Q: What surface does this antibody Fv cover on its target, a bacterial aspartyl protease?

Target: MGITNATLKMKNPVDPSRIFEGIFLVDTGAQYSVLPRRVWEQLGLKPQRTQKFSLADGTVIERPIGSAFVEFKDVESATQVVLGEEGDSAILGVVTLETFGLVMNPFTRELLPAHLML

Starting Fv: VH: QVQLVQSGAEVKKPGASVKVSCKASGYTFTDYYIHWVRQAPGQGLEWMGLIYPGKGFTKYNEKFRGKATMTSDTSASTAYMELSSLRSDDTAVYYCARNDEGSVVPAYWGQGTTVTVSS VL: DIVMTQSPSTLSASVGDRVTITCKASQKIDYSLAWYQQKPGKAPKLLISDATTLQSGVPSRFSGSGSGTEFTLTISSLQPDDFATYFCQQYVFSPYTFGQGTKLEIK

This is the structural model for those sequences.
């Protein structure tokens, strides 16, 4: 089972000079992209709301959600991100993938624009 | 308290230019975007672009590239939009707006400036 | 450009009614969608950001929902002050396009 990573830029949506470029784990099981605490603090992102998540055991947790710009292959989009905790990984989730029209190639495990796969 | 005060109404002939001002107060002018949005009479809202005054960064709706020019004067805390080669279909109310905290969404709006282009 | 299509274009309703307004995007977008209220001669007022987040000072009878391509503004019990035109806006991809508007009129 291969691991799929993507290099992308995350940006402060209200300050175009605050940018983080790094490697994100592509997780098609995650709804939202996730920024670890170090990353979103470096960017200066602010919580905009909280989101409840249901865990498999029925436990409900809350996590702060912020707004960010994401740039991938010279295309910039707004996205919502979980403002993660210290131990969280940098994750690229389904909502962000779908906004870019991206799919994972099942053979190469690469991200490609969906229209180019046809 | 965030306040955006726009310049007064303008009446222009086709072919002329107009420069609308948007004076900001109650916040650090260079830390936020200013959006420009127009509304033709009886019509909906149309996003024209934005400027980040501190860095001179701009983003235009391509429909208005070449028609509109967005600038700012940071010492006066004022954003400007100039419309060139005016036509009658440029008649509209023009709004400036500052983004919300932590988001690009327009949240604090000026009162609007009516520009009328008639022969 | 992302086209935002609102329905209905005009809605007649009475005080106390529950009202819904729909905004449909021409492609999938994130939750970065706003709702505005505009009264004649006035600037738009931001009601809801990020599809569901009620702005400070906005009455709790306003709510937003949806994701992907379809978003809804709901007024649970219409008040006289709510007769206005309502716009949605996406701010996912530039240009940050608005819907064409929904005029809410008193019946």
């Amino acid at each position: 089972m291969g691991i799929t990573n993507a290099t992308l830029k995350m940006k402060n949506p209200v300050d175009p000079s605050r940018i983080f470029e790094g490697i994100f784990l592509v997780d098609t099981g995650a709804q939202y992209s996730v920024l670890p605490r170090r990353v979103w603090e470096q960017l200066g992102l602010k919580p905009q709301r909280t989101q409840k998540f249901s865990l498999a055991d029925g436990t409900v947790i809350e996590r702060p959600i912020g707004s960010a710009f994401v740039e991938f292959k010279d295309v910039e989009s707004a996205t919502q991100v979980v403002l993660g905790e210290e131990g969280d990984s940098a994750i690229l989730g389904v909502v962000t993938l779908e906004t870019f029209g991206l799919v994972m190639n099942p053979f190469t495990r690469e991200l490609l624009p969906a229209h180019l796969m046809l | 308290q965030v306040q955006l005060v726009q310049s007064g109404a303008e009446v222009k002939k086709p072919g002329a230019s107009v420069k609308v001002s948007c004076k900001a107060s109650g916040y650090t002018f260079t830390d936020y975007y200013i959006h420009w949005v127009r509304q033709a009479p009886g019509q909906g809202l149309e996003w024209m672009g934005l400027i980040y005054p501190g860095k001179g960064f701009t983003k235009y709706n391509e429909k208005f590239r070449g028609k509109a020019t967005m600038t700012s004067d940071t010492s006066a805390s004022t954003a400007y939009m100039e419309l060139s080669s005016l036509r009658s279909d440029d008649t509209a109310v023009y709004y400036c707006a500052r983004n919300d905290e932590g988001s690009v969404v327009p949240a604090y709006w000026g009162q609007g400036t009516t520009v009328t282009v008639s022969s | 450009d992302i086209v935002m299509t609102q329905s209905p274009s005009t809605l007649s309703a009475s005080v106390g009614d529950r009202v819904t307004i729909t905004c449909k995007a021409s492609q999938k977008i994130d939750y970065s969608l706003a709702w505005y209220q505009q009264k004649p001669g006035k600037a738009p007022k931001l009601l809801i950001s990020d599809a569901t987040t009620l702005q400070s000072g906005v009455p709790s009878r306003f709510s937003g929902s949806g994701s992907g391509t379809e978003f809804t503004l709901t007024i649970s019990s219409l008040q006289p002050d709510d007769f206005a035109t309502y716009f949605c806006q996406q701010y996912v991809f530039s240009p940050y396009t608005f819907g064409q508007g929904t005029k809410l009129e008193i019946k």

A: The heavy chain covers the target's Pro13 to Pro16 loop and reaches Gln48, Phe69 and Glu76. The light chain lies along the target's Val75 to Gln80 strand and helical residues Val95, Glu98 and Thr99. Numbering is sequential along each chain. Every structure and binding effect here is computed, not measured.

Q: In round one, is it gain, loss or no change from light-chain Y91Q?

A: Tyr91 only grazes target Ala78. The prediction is a large loss against the reference, meaning the best design so far. The variant has no reliable modelled placement. So faint a contact cannot explain that, though the ring may support the binder's own loops.

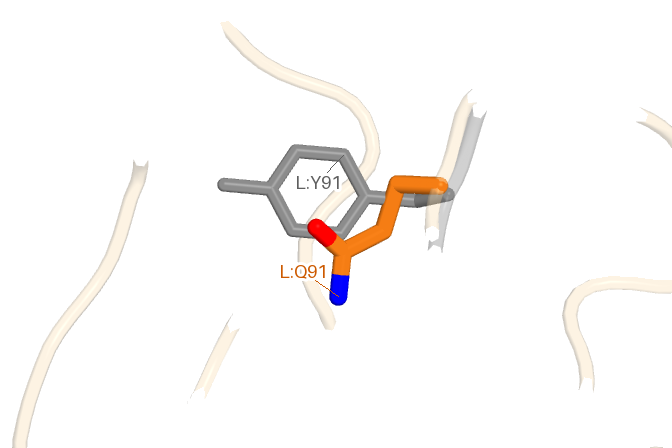
Light-chain Y91Q is shown with the old side chain gray and the new one orange; target residues, blue in close-ups, are too distant to appear. The close-ups each come from a single predicted structure, whose polar contacts are dashed; the text follows the consensus of the predictions, so the two can differ.

Q: Where does heavy-chain Y33R stand relative to the reference?

A: Tyr33 hydrogen-bonds to the target's Pro13 backbone and rests against Pro13, Val14 and Pro16. The variant is predicted to fall far behind. Its contacts are uncertain, but flexible, charged arginine probably suits this nonpolar patch poorly.

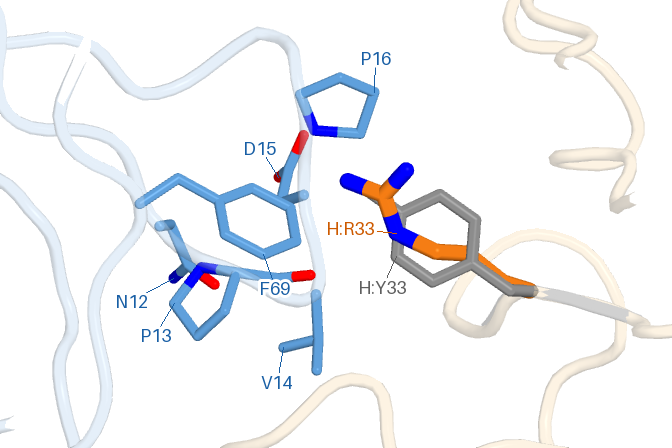
Heavy-chain Y33R is shown with target Pro13, Val14 and Pro16.

Q: Would ordering heavy-chain V104K give me a better binder?

A: Val104 sits against target Phe69. No, a much worse one is predicted. No dependable complex emerges, plausibly because burying a charge beside that ring is costly.

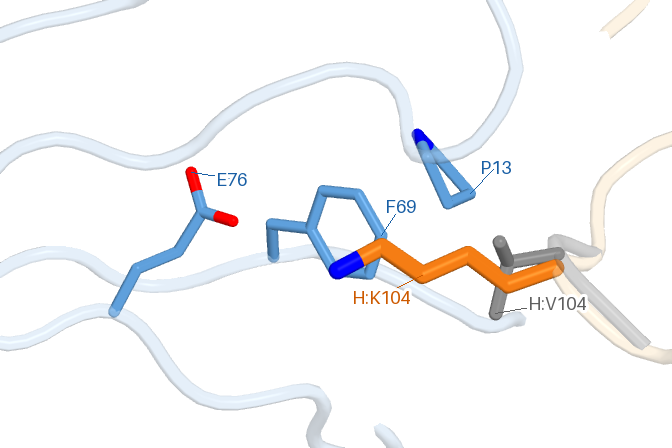
Heavy-chain V104K is shown with target Pro13, Phe69 and Glu76.

Q: Say we engineer in light-chain D30Y. Gain, loss or no real change?

A: Asp30 hydrogen-bonds to target Thr79 and the Gln80 backbone, and touches Val95. A large loss is predicted, with no settled binding geometry. The bulky ring may not fit here.

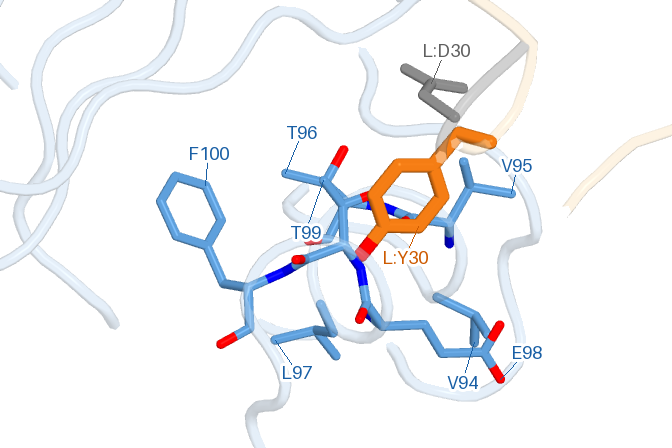
Light-chain D30Y is shown with target Val95, Glu98 and Thr99.

Q: Gain, loss or no change from light-chain D30E+F93L?

A: Asp30 has those same contacts, while Phe93 covers target Val75, Glu76, Ser77 and Thr99. Essentially no change is predicted. Glu30 keeps only Val95, and Leu93 only Ser77. The lost contacts may be dispensable, or the replacements may offset each other.

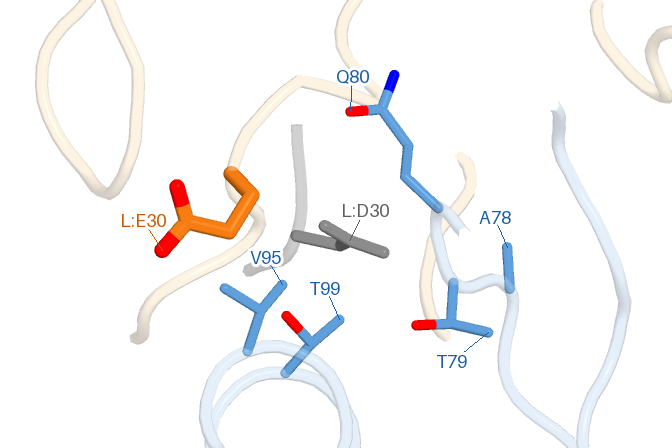
Light-chain D30E is shown with target Thr79, Gln80 and Val95.

Q: Where does heavy-chain G102S + light-chain T52V stand?

A: Gly102 skims target Pro13, Val14, Gln48 and Ser67, while Thr52 makes no lasting contact. Predicted binding is level with the reference. Ser102 and light-chain Asp50 gain hydrogen bonds to target Gln48, and Val52 brushes target Arg49. The new bonds may merely repay the cost of displacing water.

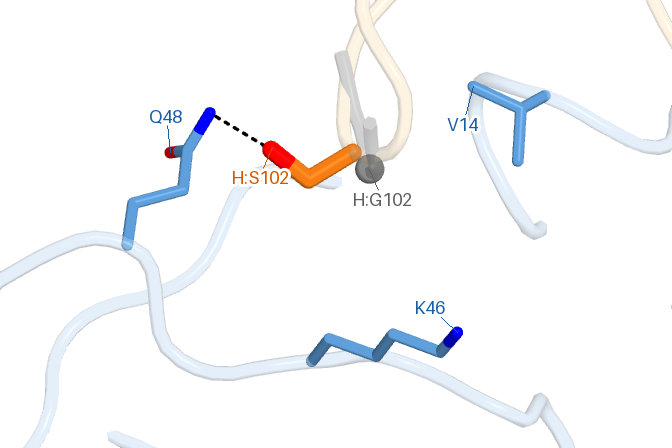
Heavy-chain G102S is shown with target Val14, Lys46 and Gln48.

Q: Would light-chain D50G+Y96N give me a better binder?

A: Asp50 lightly contacts target Gln48 and Gln80, and Tyr96 grazes target Phe69. No, a far worse one is expected, with no trustworthy placement. These residues may support the binder's shape, but neither replacement can be blamed individually.

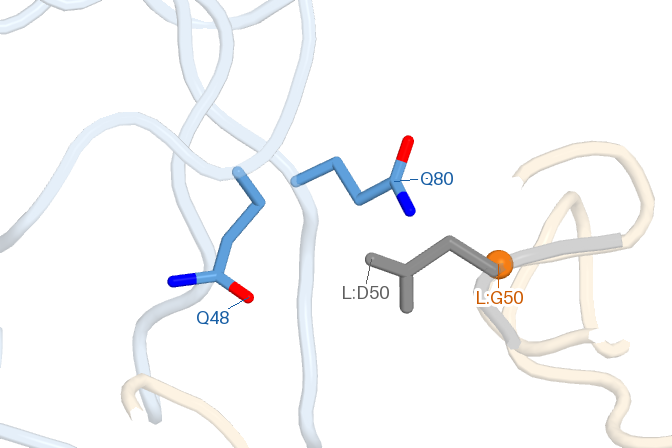
Light-chain D50G is shown with target Gln48 and Gln80.

Q: Say we introduce heavy-chain S103Y. What happens to binding?

A: Ser103 just reaches target Pro13, Val14 and Ser67. A large loss is predicted, so the starting design remains the reference. No contacts can be assigned reliably; tyrosine is probably too big for the space.

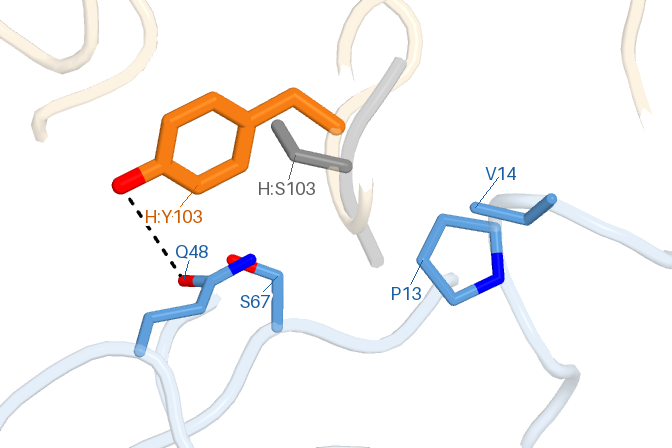
Heavy-chain S103Y is shown with target Pro13, Val14, Gln48 and Ser67.

Q: Gain, loss or no change from light-chain F93Q?

A: Phe93 lies across the target's Val75 to Ser77 stretch and Thr99. A gain is predicted, and this becomes the reference. Gln93 hydrogen-bonds to target Ser77 and the Thr99 backbone, suggesting that its amide satisfies polar groups that phenylalanine and leucine cannot. Elsewhere, the heavy-chain Gly102 backbone gains a bond to target Gln48, while light-chain Asp30 loses its bond to the target's Gln80 backbone.

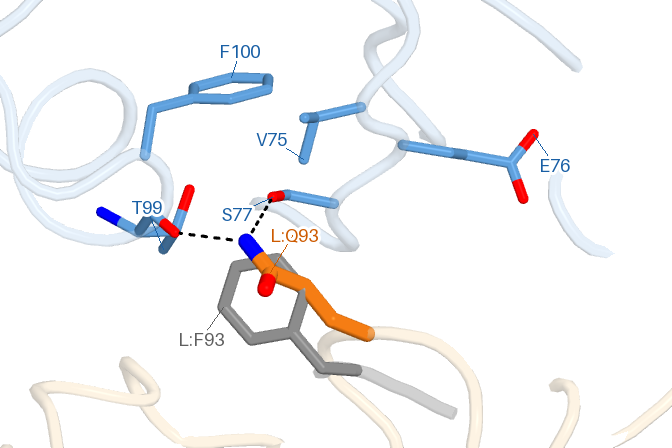
Light-chain F93Q is shown with target Val75, Glu76, Ser77 and Thr99.

Q: Where does heavy-chain S103T + light-chain Y31I stand against that reference?

A: There, Ser103 brushes target Val14 and Tyr31 leans on target Gln80. The pair is predicted to be far ahead, and both carry forward. Thr103 and Ile31 keep those contacts, and light-chain Asp30 gains a hydrogen bond to Gln80. Compact, branched side chains may steady the loops, but the contacts hardly explain so large a gain, and this round cannot divide the credit.

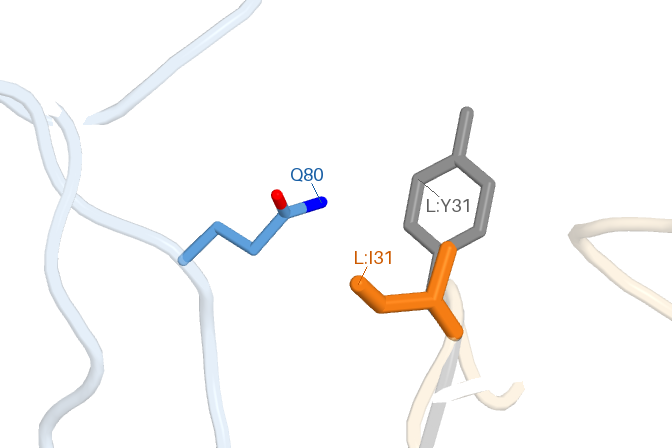
Light-chain Y31I is shown with target Gln80.

Q: Would ordering heavy-chain D100G improve on what I have now?

A: Asp100 has only marginal contact with target Val14. No, an equivalent binder is predicted, and the reference stays. Gly100 makes no persistent contact, so the aspartate probably contributes little.

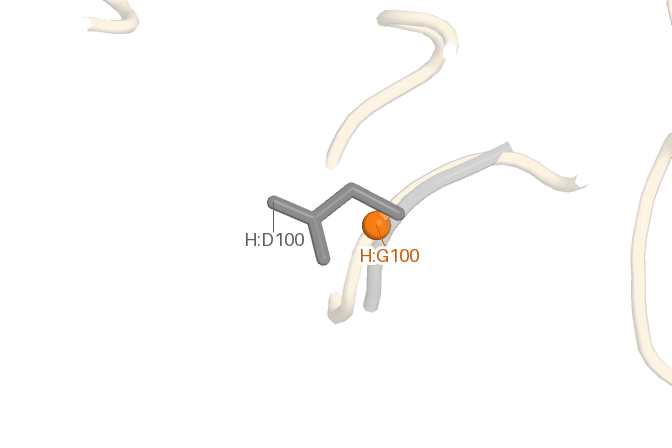
Heavy-chain D100G is shown with no target residue near enough to draw.

Q: Say we put in light-chain I31H. Gain, loss or no real change?

A: Ile31 rests against target Gln80. A loss is predicted. His31 still meets Gln80, but light-chain Asp30 loses its hydrogen bond there. Isoleucine may position that neighbour better than the rings of histidine or tyrosine do.

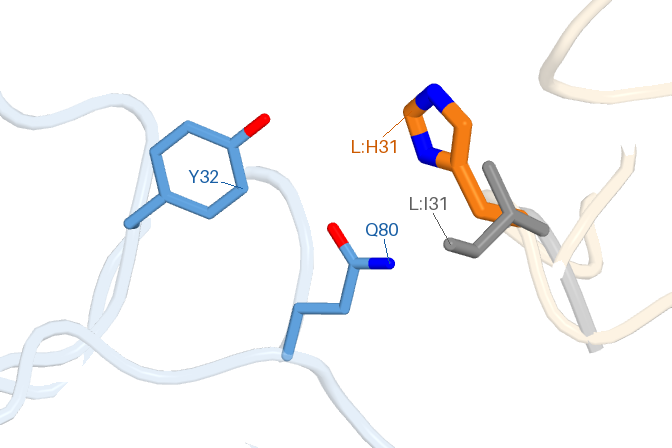
Light-chain I31H is shown with target Tyr32 and Gln80.

Q: Gain, loss or no change from light-chain S32F?

A: Ser32 scarcely reaches target Ala78. A gain is predicted, and the replacement joins the reference. Phe32 spreads over target Ala78, Thr79 and Gln80, and light-chain Asp30 settles against Gln80. The ring likely fills space that serine leaves empty.

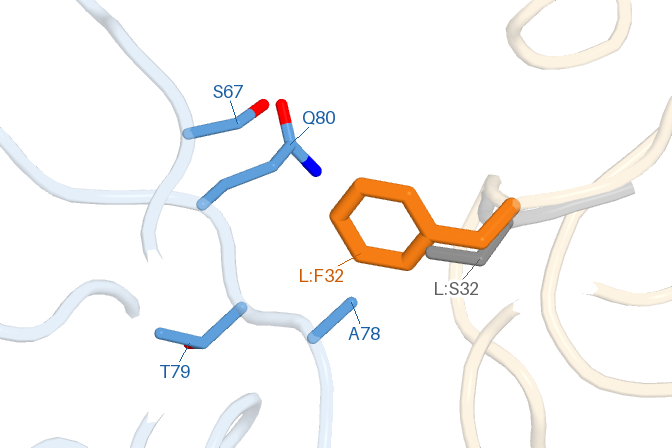
Light-chain S32F is shown with target Ala78, Thr79 and Gln80.

Q: Where does heavy-chain Y52H stand?

A: Tyr52 lies against target Asp15 and Pro16. The variant is predicted to be level, so the reference stays. His52 keeps Pro16 and hydrogen-bonds to the target's Val14 backbone, while heavy-chain Lys55 gains contact with Pro16. This looks like an even trade.

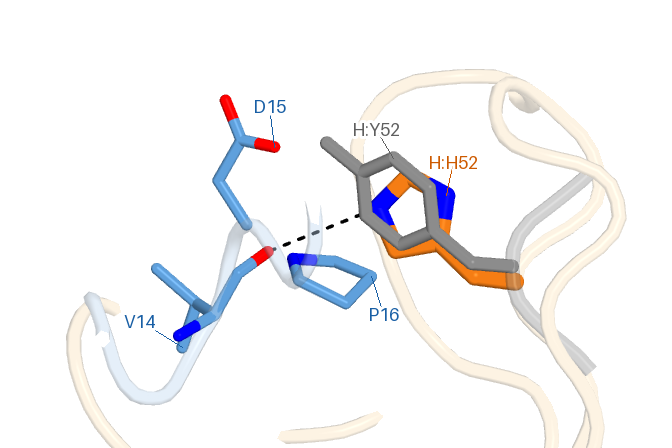
Heavy-chain Y52H is shown with target Val14, Asp15 and Pro16.

Q: Which design is best overall?

A: The one carrying heavy-chain S103T and light-chain Y31I+S32F+F93Q. It is predicted to bind far better than the start, with a confidently modelled interface.

Its sequence: VH: QVQLVQSGAEVKKPGASVKVSCKASGYTFTDYYIHWVRQAPGQGLEWMGLIYPGKGFTKYNEKFRGKATMTSDTSASTAYMELSSLRSDDTAVYYCARNDEGTVVPAYWGQGTTVTVSS VL: DIVMTQSPSTLSASVGDRVTITCKASQKIDIFLAWYQQKPGKAPKLLISDATTLQSGVPSRFSGSGSGTEFTLTISSLQPDDFATYFCQQYVQSPYTFGQGTKLEIK

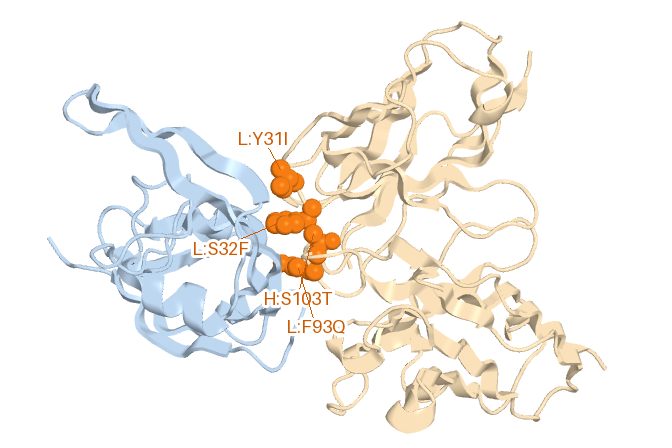
The final complex is shown with the target pale blue, the binder pale orange and side chains that differ from the start as orange spheres.

Q: What does this target want from a binder?

A: In the heavy chain, the predictions favor rings around the target's Pro13 to Pro16 loop: Tyr33, tyrosine or histidine at 52, and the untested Phe57. They also favor a small residue at 103 and nonpolar Val104 against target Phe69.

In the light chain, they favor an acidic residue at 30, isoleucine at 31, phenylalanine at 32 over the target strand, and hydrogen-bonding glutamine at 93. Also present but untested are light-chain Val92's backbone bond to target Ala78, and salt bridges from heavy-chain Lys55 and Lys59 and light-chain Lys28 to target Asp15, Glu76 and Glu98, respectively.

They disfavor positive charge at heavy-chain 33 or 104, bulky rings at heavy-chain 103 or light-chain 30, and histidine at light-chain 31. They also argue for keeping light-chain Tyr91 and the Asp50 and Tyr96 pair, however slight their target contacts look.